# Designing a minibinder against ClpS

The target is the bacterial ATP-dependent Clp protease adapter protein ClpS.

Target sequence: MRKRSPFPNILPPRADAGGPATAPGVIETISEETKTNLAPPWHVIVRNDPINLMTYVTMVFQKVFGYTRQKAERHMMEVHKRGQSIVWTGGREPAEHYVRVLQQYHLLALMEQAEP

Starting binder sequence: RRRRRRDEDEEEERWLRWMVRRYRSELRIFERAFGLTRDGKPRPVDEDDDTVRKELNILKKNMSPSELRELYKEVKEWYEELKEELEELERRRR

Structure prediction before any mutation:
Amino acid sequence: MRKRSPFPNILPPRADAGGPATAPGVIETISEETKTNLAPPWHVIVRNDPINLMTYVTMVFQKVFGYTRQKAERHMMEVHKRGQSIVWTGGREPAEHYVRVLQQYHLLALMEQAEP
Amino acid sequence: RRRRRRDEDEEEERWLRWMVRRYRSELRIFERAFGLTRDGKPRPVDEDDDTVRKELNILKKNMSPSELRELYKEVKEWYEELKEELEELERRRR
């Protein structure tokens, strides 16, 4: 019997650098993707919403991104003091997933592409 | 140099005081959601406080009772850690 998370079941895929590239079938002609960043990355942004408790926002950042409490609090404070915070940056598809997850937690989340 | 160190300490203290007050206020919302006293014992929720009731209703819409209990435990730990940090900073400034 599966134990439910305290939040909706929205564990995003782990954003790690360790894709398992163990297959020796990799063809030597594919270096362009390993050069990375043909396009700038995407920022996930959370905007201030006074309806949400600050401890709730902090917990959401820990749960969604795996941040330490201190890092989550810094982002939460940026949201409070500056009106928004860039809470994550990376590829387009993970950013789209994070925005949806954050919106399911009732945060004002959006994404925009970083400037080149 | 003294100005930079003093500015940093004053900003950190203001930040910690604000955080401790905010977390204490939010802990009271959780305690009222569970009908607890400040010592964690059961107590009826004050029905005359419309603001607290509205905040509780919003929180309960976003979280199940078990999720609320987990958040409460974590926020309680966070609050105690922040209080310790504030007390340490206050000791240094005296």

Nothing here was measured experimentally: all structures and effects on binding are computational predictions.

## N62I and E70D

Together, N62I and E70D are predicted to boost binding, and this becomes the working design. In binder helix 2, N62 rests against the target's Y56. Isoleucine keeps that contact and also reaches the target's H106, plausibly because a branched hydrocarbon suits these rings better than an amide does. Position 70, in helix 3, has no lasting contact either way, but the two effects are not separated.

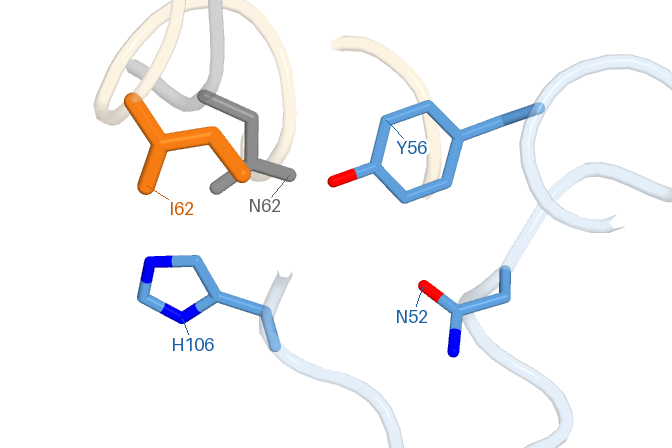
N62I near target N52, Y56 and H106, with the old side chain gray, the new one orange and target residues blue. Each close-up shows one of several predicted models, with close polar atoms joined by dashes; the text follows the consensus of the predictions, so the two can differ.

## W18F and L71F

With W18F and L71F, the design scores above the working design and replaces it. The smaller ring at position 18, in helix 1, keeps the target's M54 and M77 but lets go of H80. In helix 3, F71 adds target T55 to the Y56 and M59 that leucine already touched. Aromatic rings sit well against methionine, and either change could be responsible.

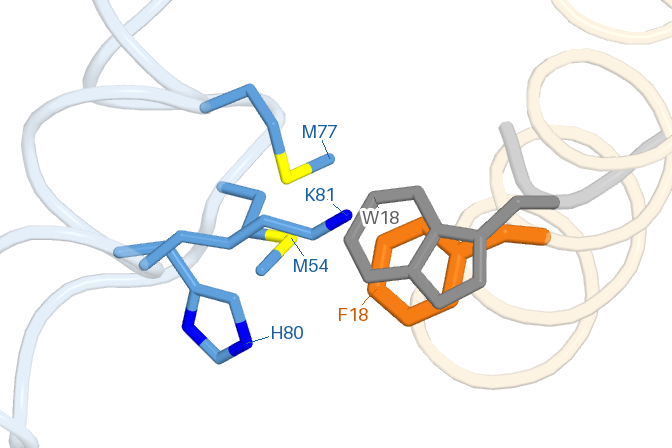
W18F beside target M54, M77, H80 and K81.

## W15L and I62G

Combining W15L with I62G leaves predicted binding about level, so neither is kept. Binder residue 15 moves from the target's E73 and M77 to its K81, while glycine gives up Y56 and H106. Other contacts rearrange: binder E11 forms a salt bridge with target K81, and binder M19 trades M76 for M77. Such gains may offset the losses.

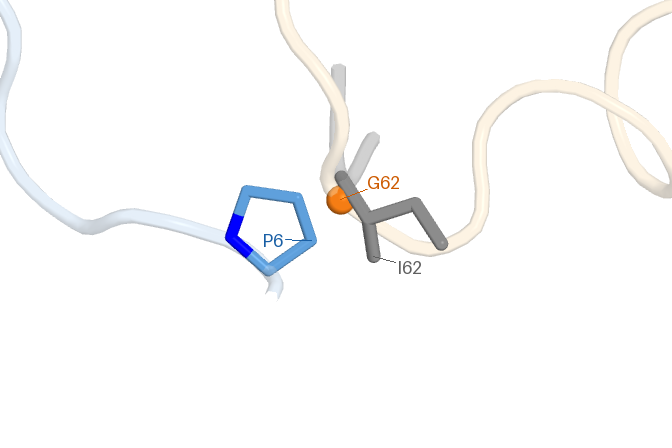
An overlay of I62G, with target P6 drawn.

## Y23E and E55S

Y23E with E55S is predicted to destabilize the complex severely, leaving no reliable binding pose, and is discarded. The binder's Y23, in helix 1, had leaned on target T55 and hydrogen-bonded to target E73. Its E55, in helix 2, had touched N52 and L53. A glutamate at 23 would bring negative charge toward E73, a plausible problem, although the serine may contribute too.

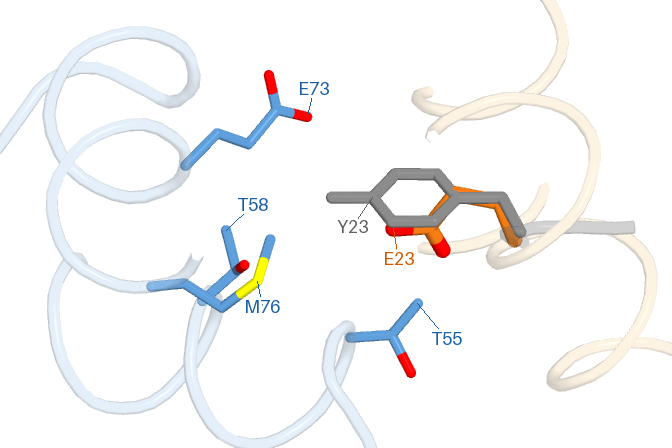
An overlay of Y23E near target T55, T58, E73 and M76.

## E26Y and F71R

The E26Y and F71R design scores about the same as the working design, but docks differently and is not adopted. Binder E26 had hydrogen-bonded to the target's M54 and T55 backbone and the T55 side chain. Y26 instead engages I51 and H106. R71 leaves T55, Y56 and M59 to bond with the backbone of P50 and I51. The tie therefore says little about how either residue would fit the original arrangement.

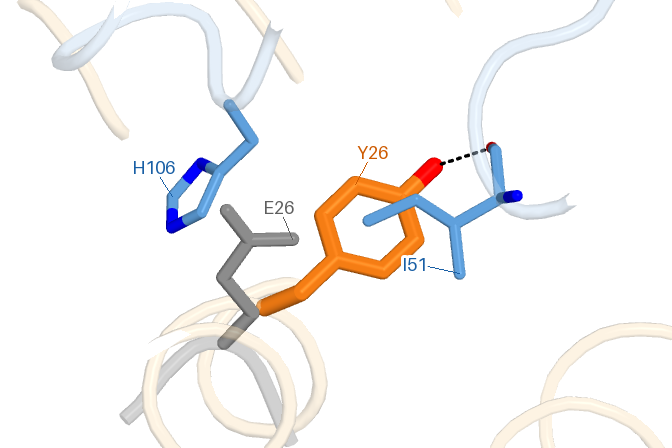
An overlay of E26Y with target I51 and H106.

## W15V and V75N

A design carrying W15V and V75N underperforms in silico and is dropped. Valine at 15 loses the target's E73 and M77, only grazing K81. In helix 3, N75 still meets target T55 and adds a hydrogen bond to R69, but the binder shifts, and its M19, E26 and W78 lose contact with M76, T55 and T58, respectively. Burying an amide where valine sat may be costly, though the smaller residue at 15 could also matter.

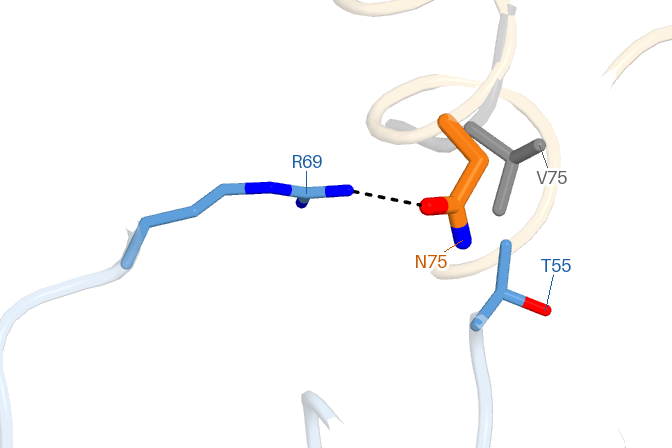
An overlay of V75N with target T55 and R69.

## E55D and F71L

E55D and F71L make little difference to predicted binding, and the working design stands. The shorter aspartate no longer reaches the target's N52 and L53. Leucine at 71 gives up T55 while keeping Y56 and M59. The lost contacts appear dispensable here, which cautions against crediting the earlier gain to F71 alone.

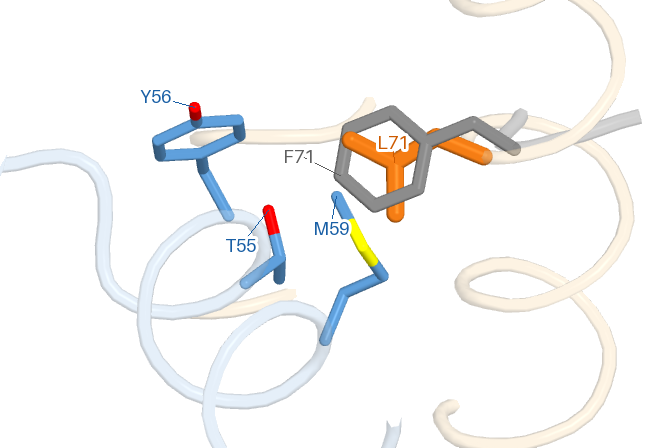
F71L beside target T55, Y56 and M59.

## F30K and K54M

F30K plus K54M is predicted to diminish binding sharply, with no dependable pose, so both are rejected. Binder F30, in helix 1, had covered the target's L53, whereas binder K54 had no persistent contact. Putting a charge against that leucine is the likelier cause, though this remains an inference from a paired change.

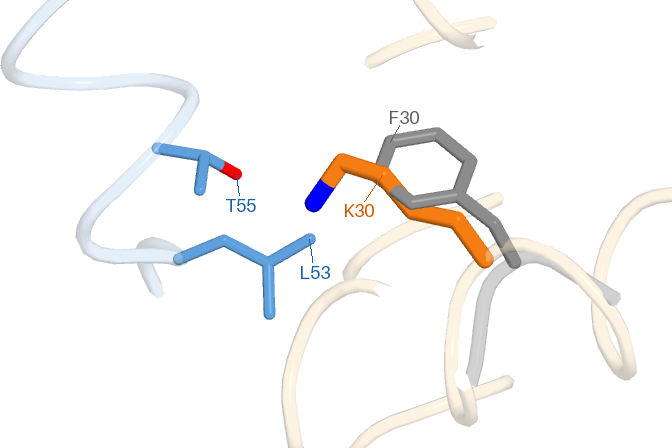
An overlay of F30K near target L53 and T55.

## Y23T and E26D

Changing Y23T and E26D together scores far below the working design, yields no convincing pose and is not kept. Both shorten side chains in helix 1. Threonine is unlikely to span the distance from 23 to the target's E73, and aspartate draws back the carboxylate that bonded to target M54 and T55. Disturbing neighboring polar anchors at once may be too much.

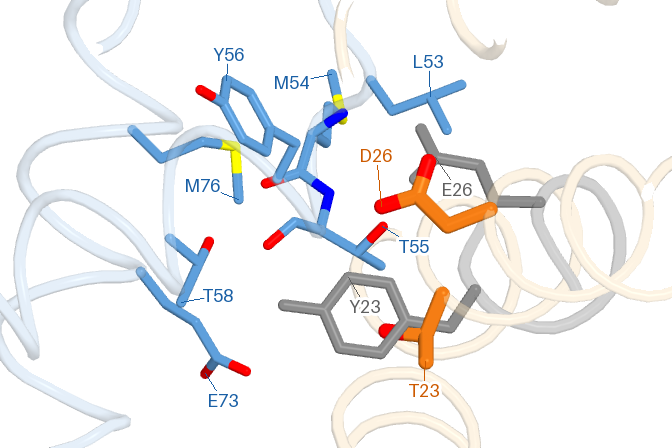
An overlay of Y23T and E26D near target L53, M54, T55 and E73.

## E55P and I58D

For E55P with I58D, predicted binding is essentially unchanged, and neither goes forward. Proline keeps the target's L53 but loses N52, and aspartate keeps I51 but loses H106. Proline usually strains a helix, so this stretch of helix 2 seems fairly forgiving.

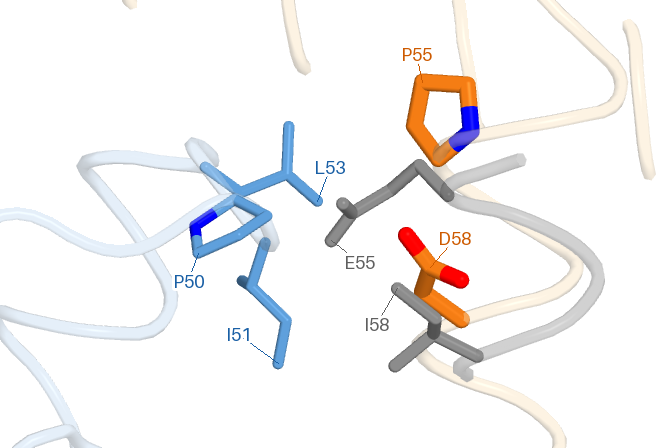
An overlay of E55P and I58D with target P50, I51 and L53.

## E55R and I58R

The pair E55R and I58R is predicted to stabilize the complex and becomes the working design. Where glutamate touched the target's N52 and L53, R55 lies along I51 and L53 and hydrogen-bonds to the P50 backbone. R58 keeps I51 and gives up H106, gaining a salt bridge to D49 and a hydrogen bond to N52. Arginine seems suited to this target loop because its stem can cover hydrophobic residues while its tip reaches oxygen atoms.

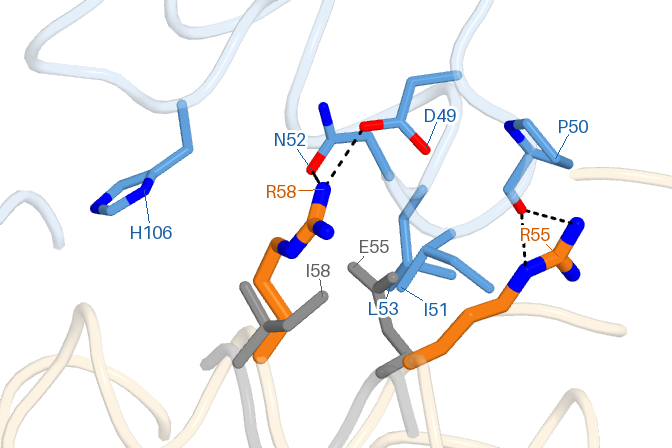
An overlay of E55R and I58R with target D49, P50, I51, N52, L53 and H106.

## F30I and F34L

Introducing F30I and F34L gives a design that outperforms the working design in silico and takes its place. I30 sits on the target's L53 just as phenylalanine did, so a ring appears unnecessary there. Position 34, further along helix 1, stays clear of the target before and after. The contacts do not explain the gain.

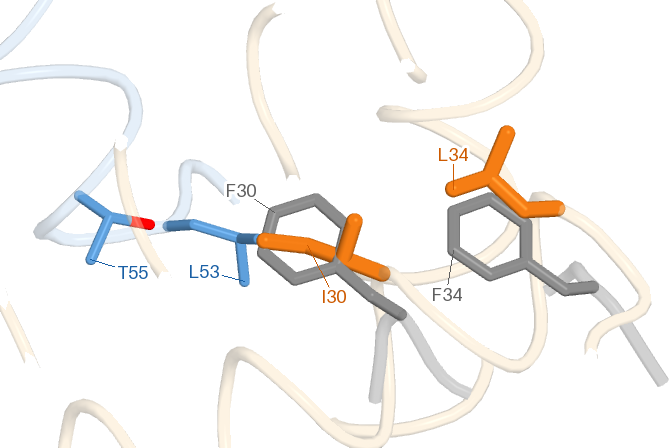
F30I and F34L, with target L53 and T55.

## T51L and K54R

T51L and K54R score level with the working design and are left out. Both lie in helix 2. Residue 51 only brushes the target's P50 and I51, whether threonine or leucine. Binder K54, which by now rests on target I51, gives way to an arginine that does the same.

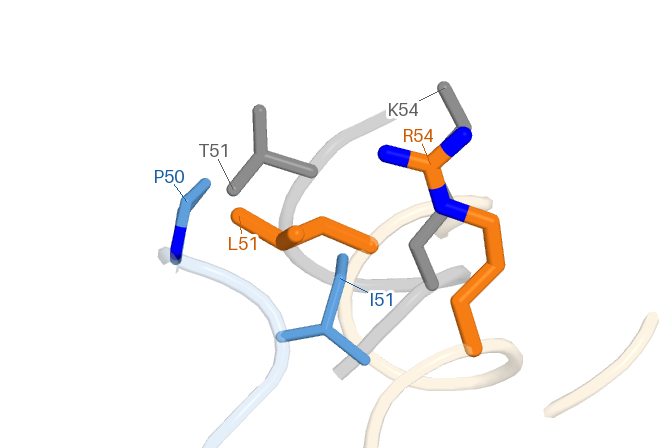
T51L and K54R beside target P50 and I51.

## E26M and R55Y

Making E26M and R55Y is predicted to diminish binding drastically. No credible pose emerges, and the working design stays. Methionine cannot reproduce the hydrogen bonds from E26 to the target's M54 and T55, and tyrosine replaces the arginine that bonded to the P50 backbone. Since position 55 has accepted quite different residues, the lost carboxylate is the stronger suspect, though a bulky ring could also interfere.

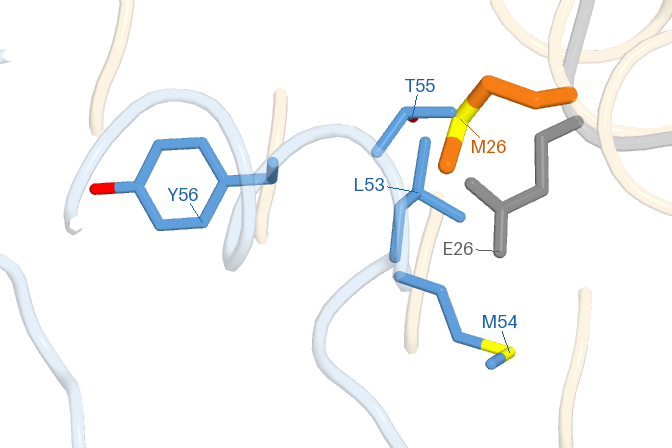
An overlay of E26M near target L53, M54, T55 and Y56.

## Y23T and R93L

Paired with R93L, Y23T heavily underperforms in silico, gives no trustworthy pose and is set aside. Binder R93, at the end of helix 3, had no regular contact with the target. Suspicion therefore falls on losing the tyrosine's packing against target T55 and its hydrogen bond to E73.

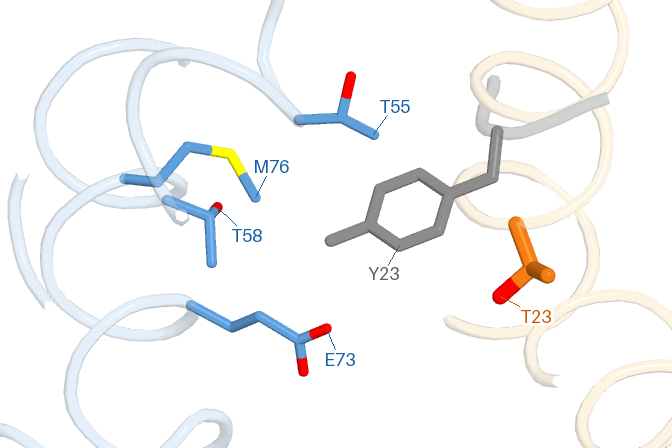
An overlay of Y23T near target T55, T58, E73 and M76.

## Y23T and E74L

Paired with E74L, Y23T scores about even with the working design, which is retained. T23 loses the bond to target E73 and hardly reaches T55. In helix 3, however, L74 settles on the target's M59, where glutamate only skimmed Q62. Binder E26 also gains packing on T55, and binder L82 on R69. These additions may compensate, so Y23 looks important but replaceable in some settings.

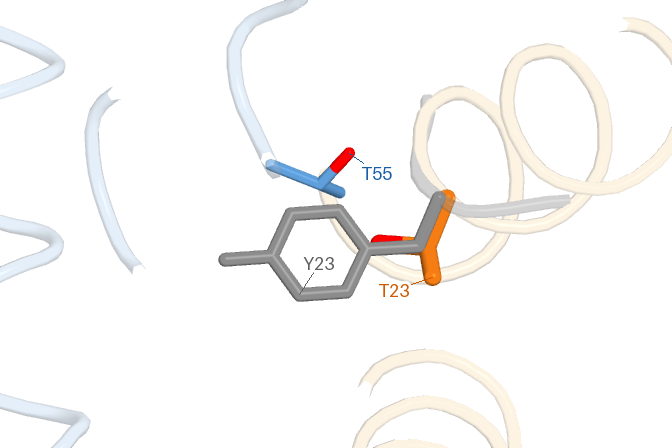
An overlay of Y23T with target T55.

## M19L and E26D

M19L with E26D has no clear effect on predicted binding and is not carried forward. Leucine at 19, in helix 1, loosens contact with the target's E73 and M76, while binder I29 picks up L53. D26 preserves the hydrogen bonds to the target's M54 and T55 backbone and the T55 hydroxyl. With Y23 present, the shorter acid can evidently serve. These backbone groups lie near the start of a target helix, a favorable place for a carboxylate.

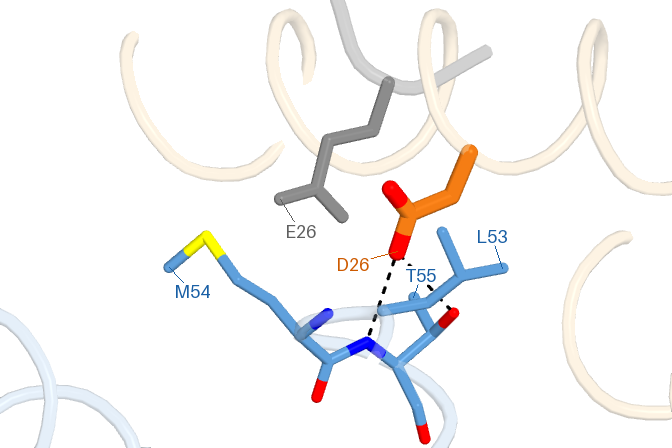
E26D beside target L53, M54 and T55.

## K73E and E74L

The binder changes K73E and E74L perform on a par with the working design in silico, and neither is adopted. Position 73 stays off the interface with either charge. L74 again trades a faint touch on target Q62 for packing on M59, and the same extra contacts from binder E26 and L82 appear, but binder W78 loses T55. With Y23 in place, this repacking brings no evident benefit.

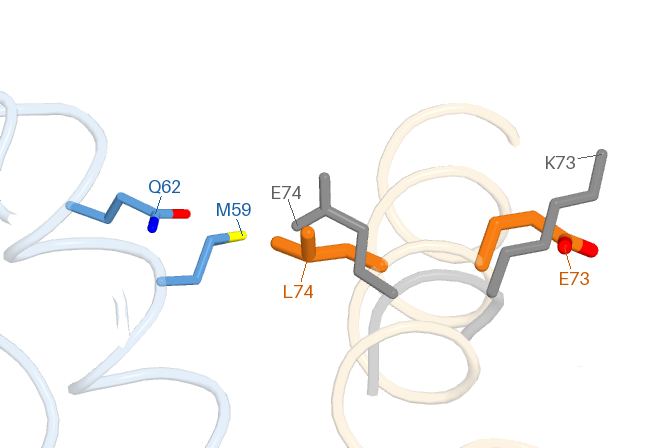
K73E and E74L, with target M59 and Q62.

## R55Q and R58Q

R55Q and R58Q leave predicted binding much as it was, so the arginines remain. Q55 retains the bond to the target's P50 backbone and the contacts with I51 and L53. Q58 retains I51 and the bond to N52, losing the salt bridge to D49, while binder E26 gains packing on T55. This suggests that reach and hydrogen bonding matter more here than positive charge.

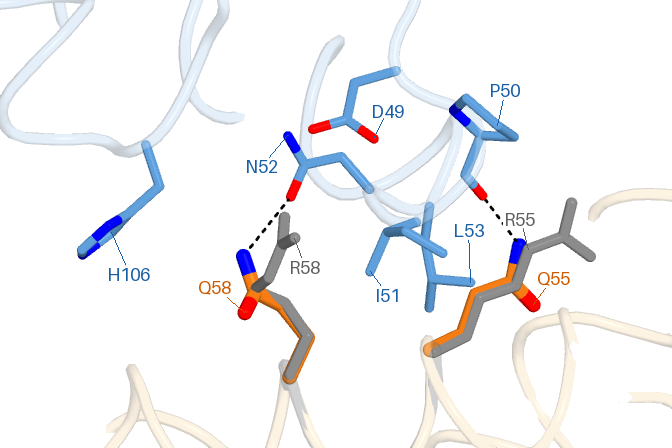
R55Q and R58Q with target D49, P50, I51, N52 and L53.

## The resulting design and what ClpS asks of a binder

The best design overall carries W18F, F30I, F34L, E55R, I58R, N62I, E70D and L71F. It scores far above the starting binder, and its interface is predicted with confidence.

Final sequence: RRRRRRDEDEEEERWLRFMVRRYRSELRIIERALGLTRDGKPRPVDEDDDTVRKRLNRLKKIMSPSELRDFYKEVKEWYEELKEELEELERRRR

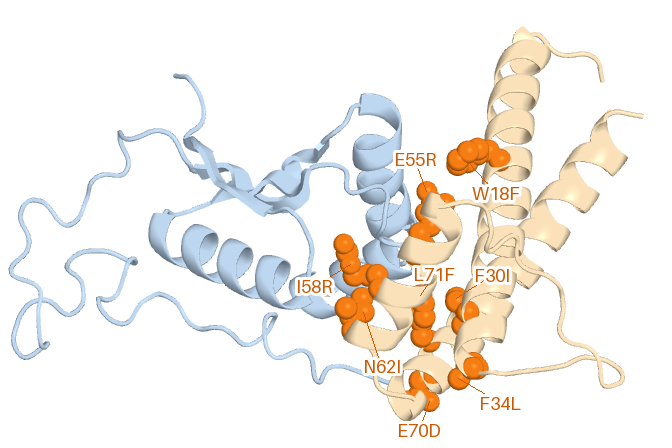
The whole final complex, with the target pale blue, the binder pale orange and side chains that differ from the start as orange spheres.

In helix 1, the predictions favor an acid at binder position 26, glutamate or sometimes aspartate, to bond with the target's M54 and T55. Beside it they favor tyrosine at 23, bridging target T55 and E73. Hydrophobic residues flank these anchors: binder F18 and M19 cover target M54, M76, M77 and H80, and binder I30 covers L53.

In helix 2, they favor long hydrogen-bond donors at 55 and 58, arginine or glutamine, facing the target's D49 to L53 loop. Binder L59 adds cover for L53, and I62 meets Y56 and H106.

In helix 3, they favor nonpolar side chains at 71, 75 and 78 against target T55, Y56, T58 and M59. Binder E81 and E85 pair with target R69, although neither was varied.

The predictions argue against a charge at binder position 30, an acid at 23, shrinking 23 without added packing elsewhere, a purely hydrophobic residue at 26 and, more tentatively, a polar residue at 75. Every change was tested with a partner, so these position-specific preferences remain inferences.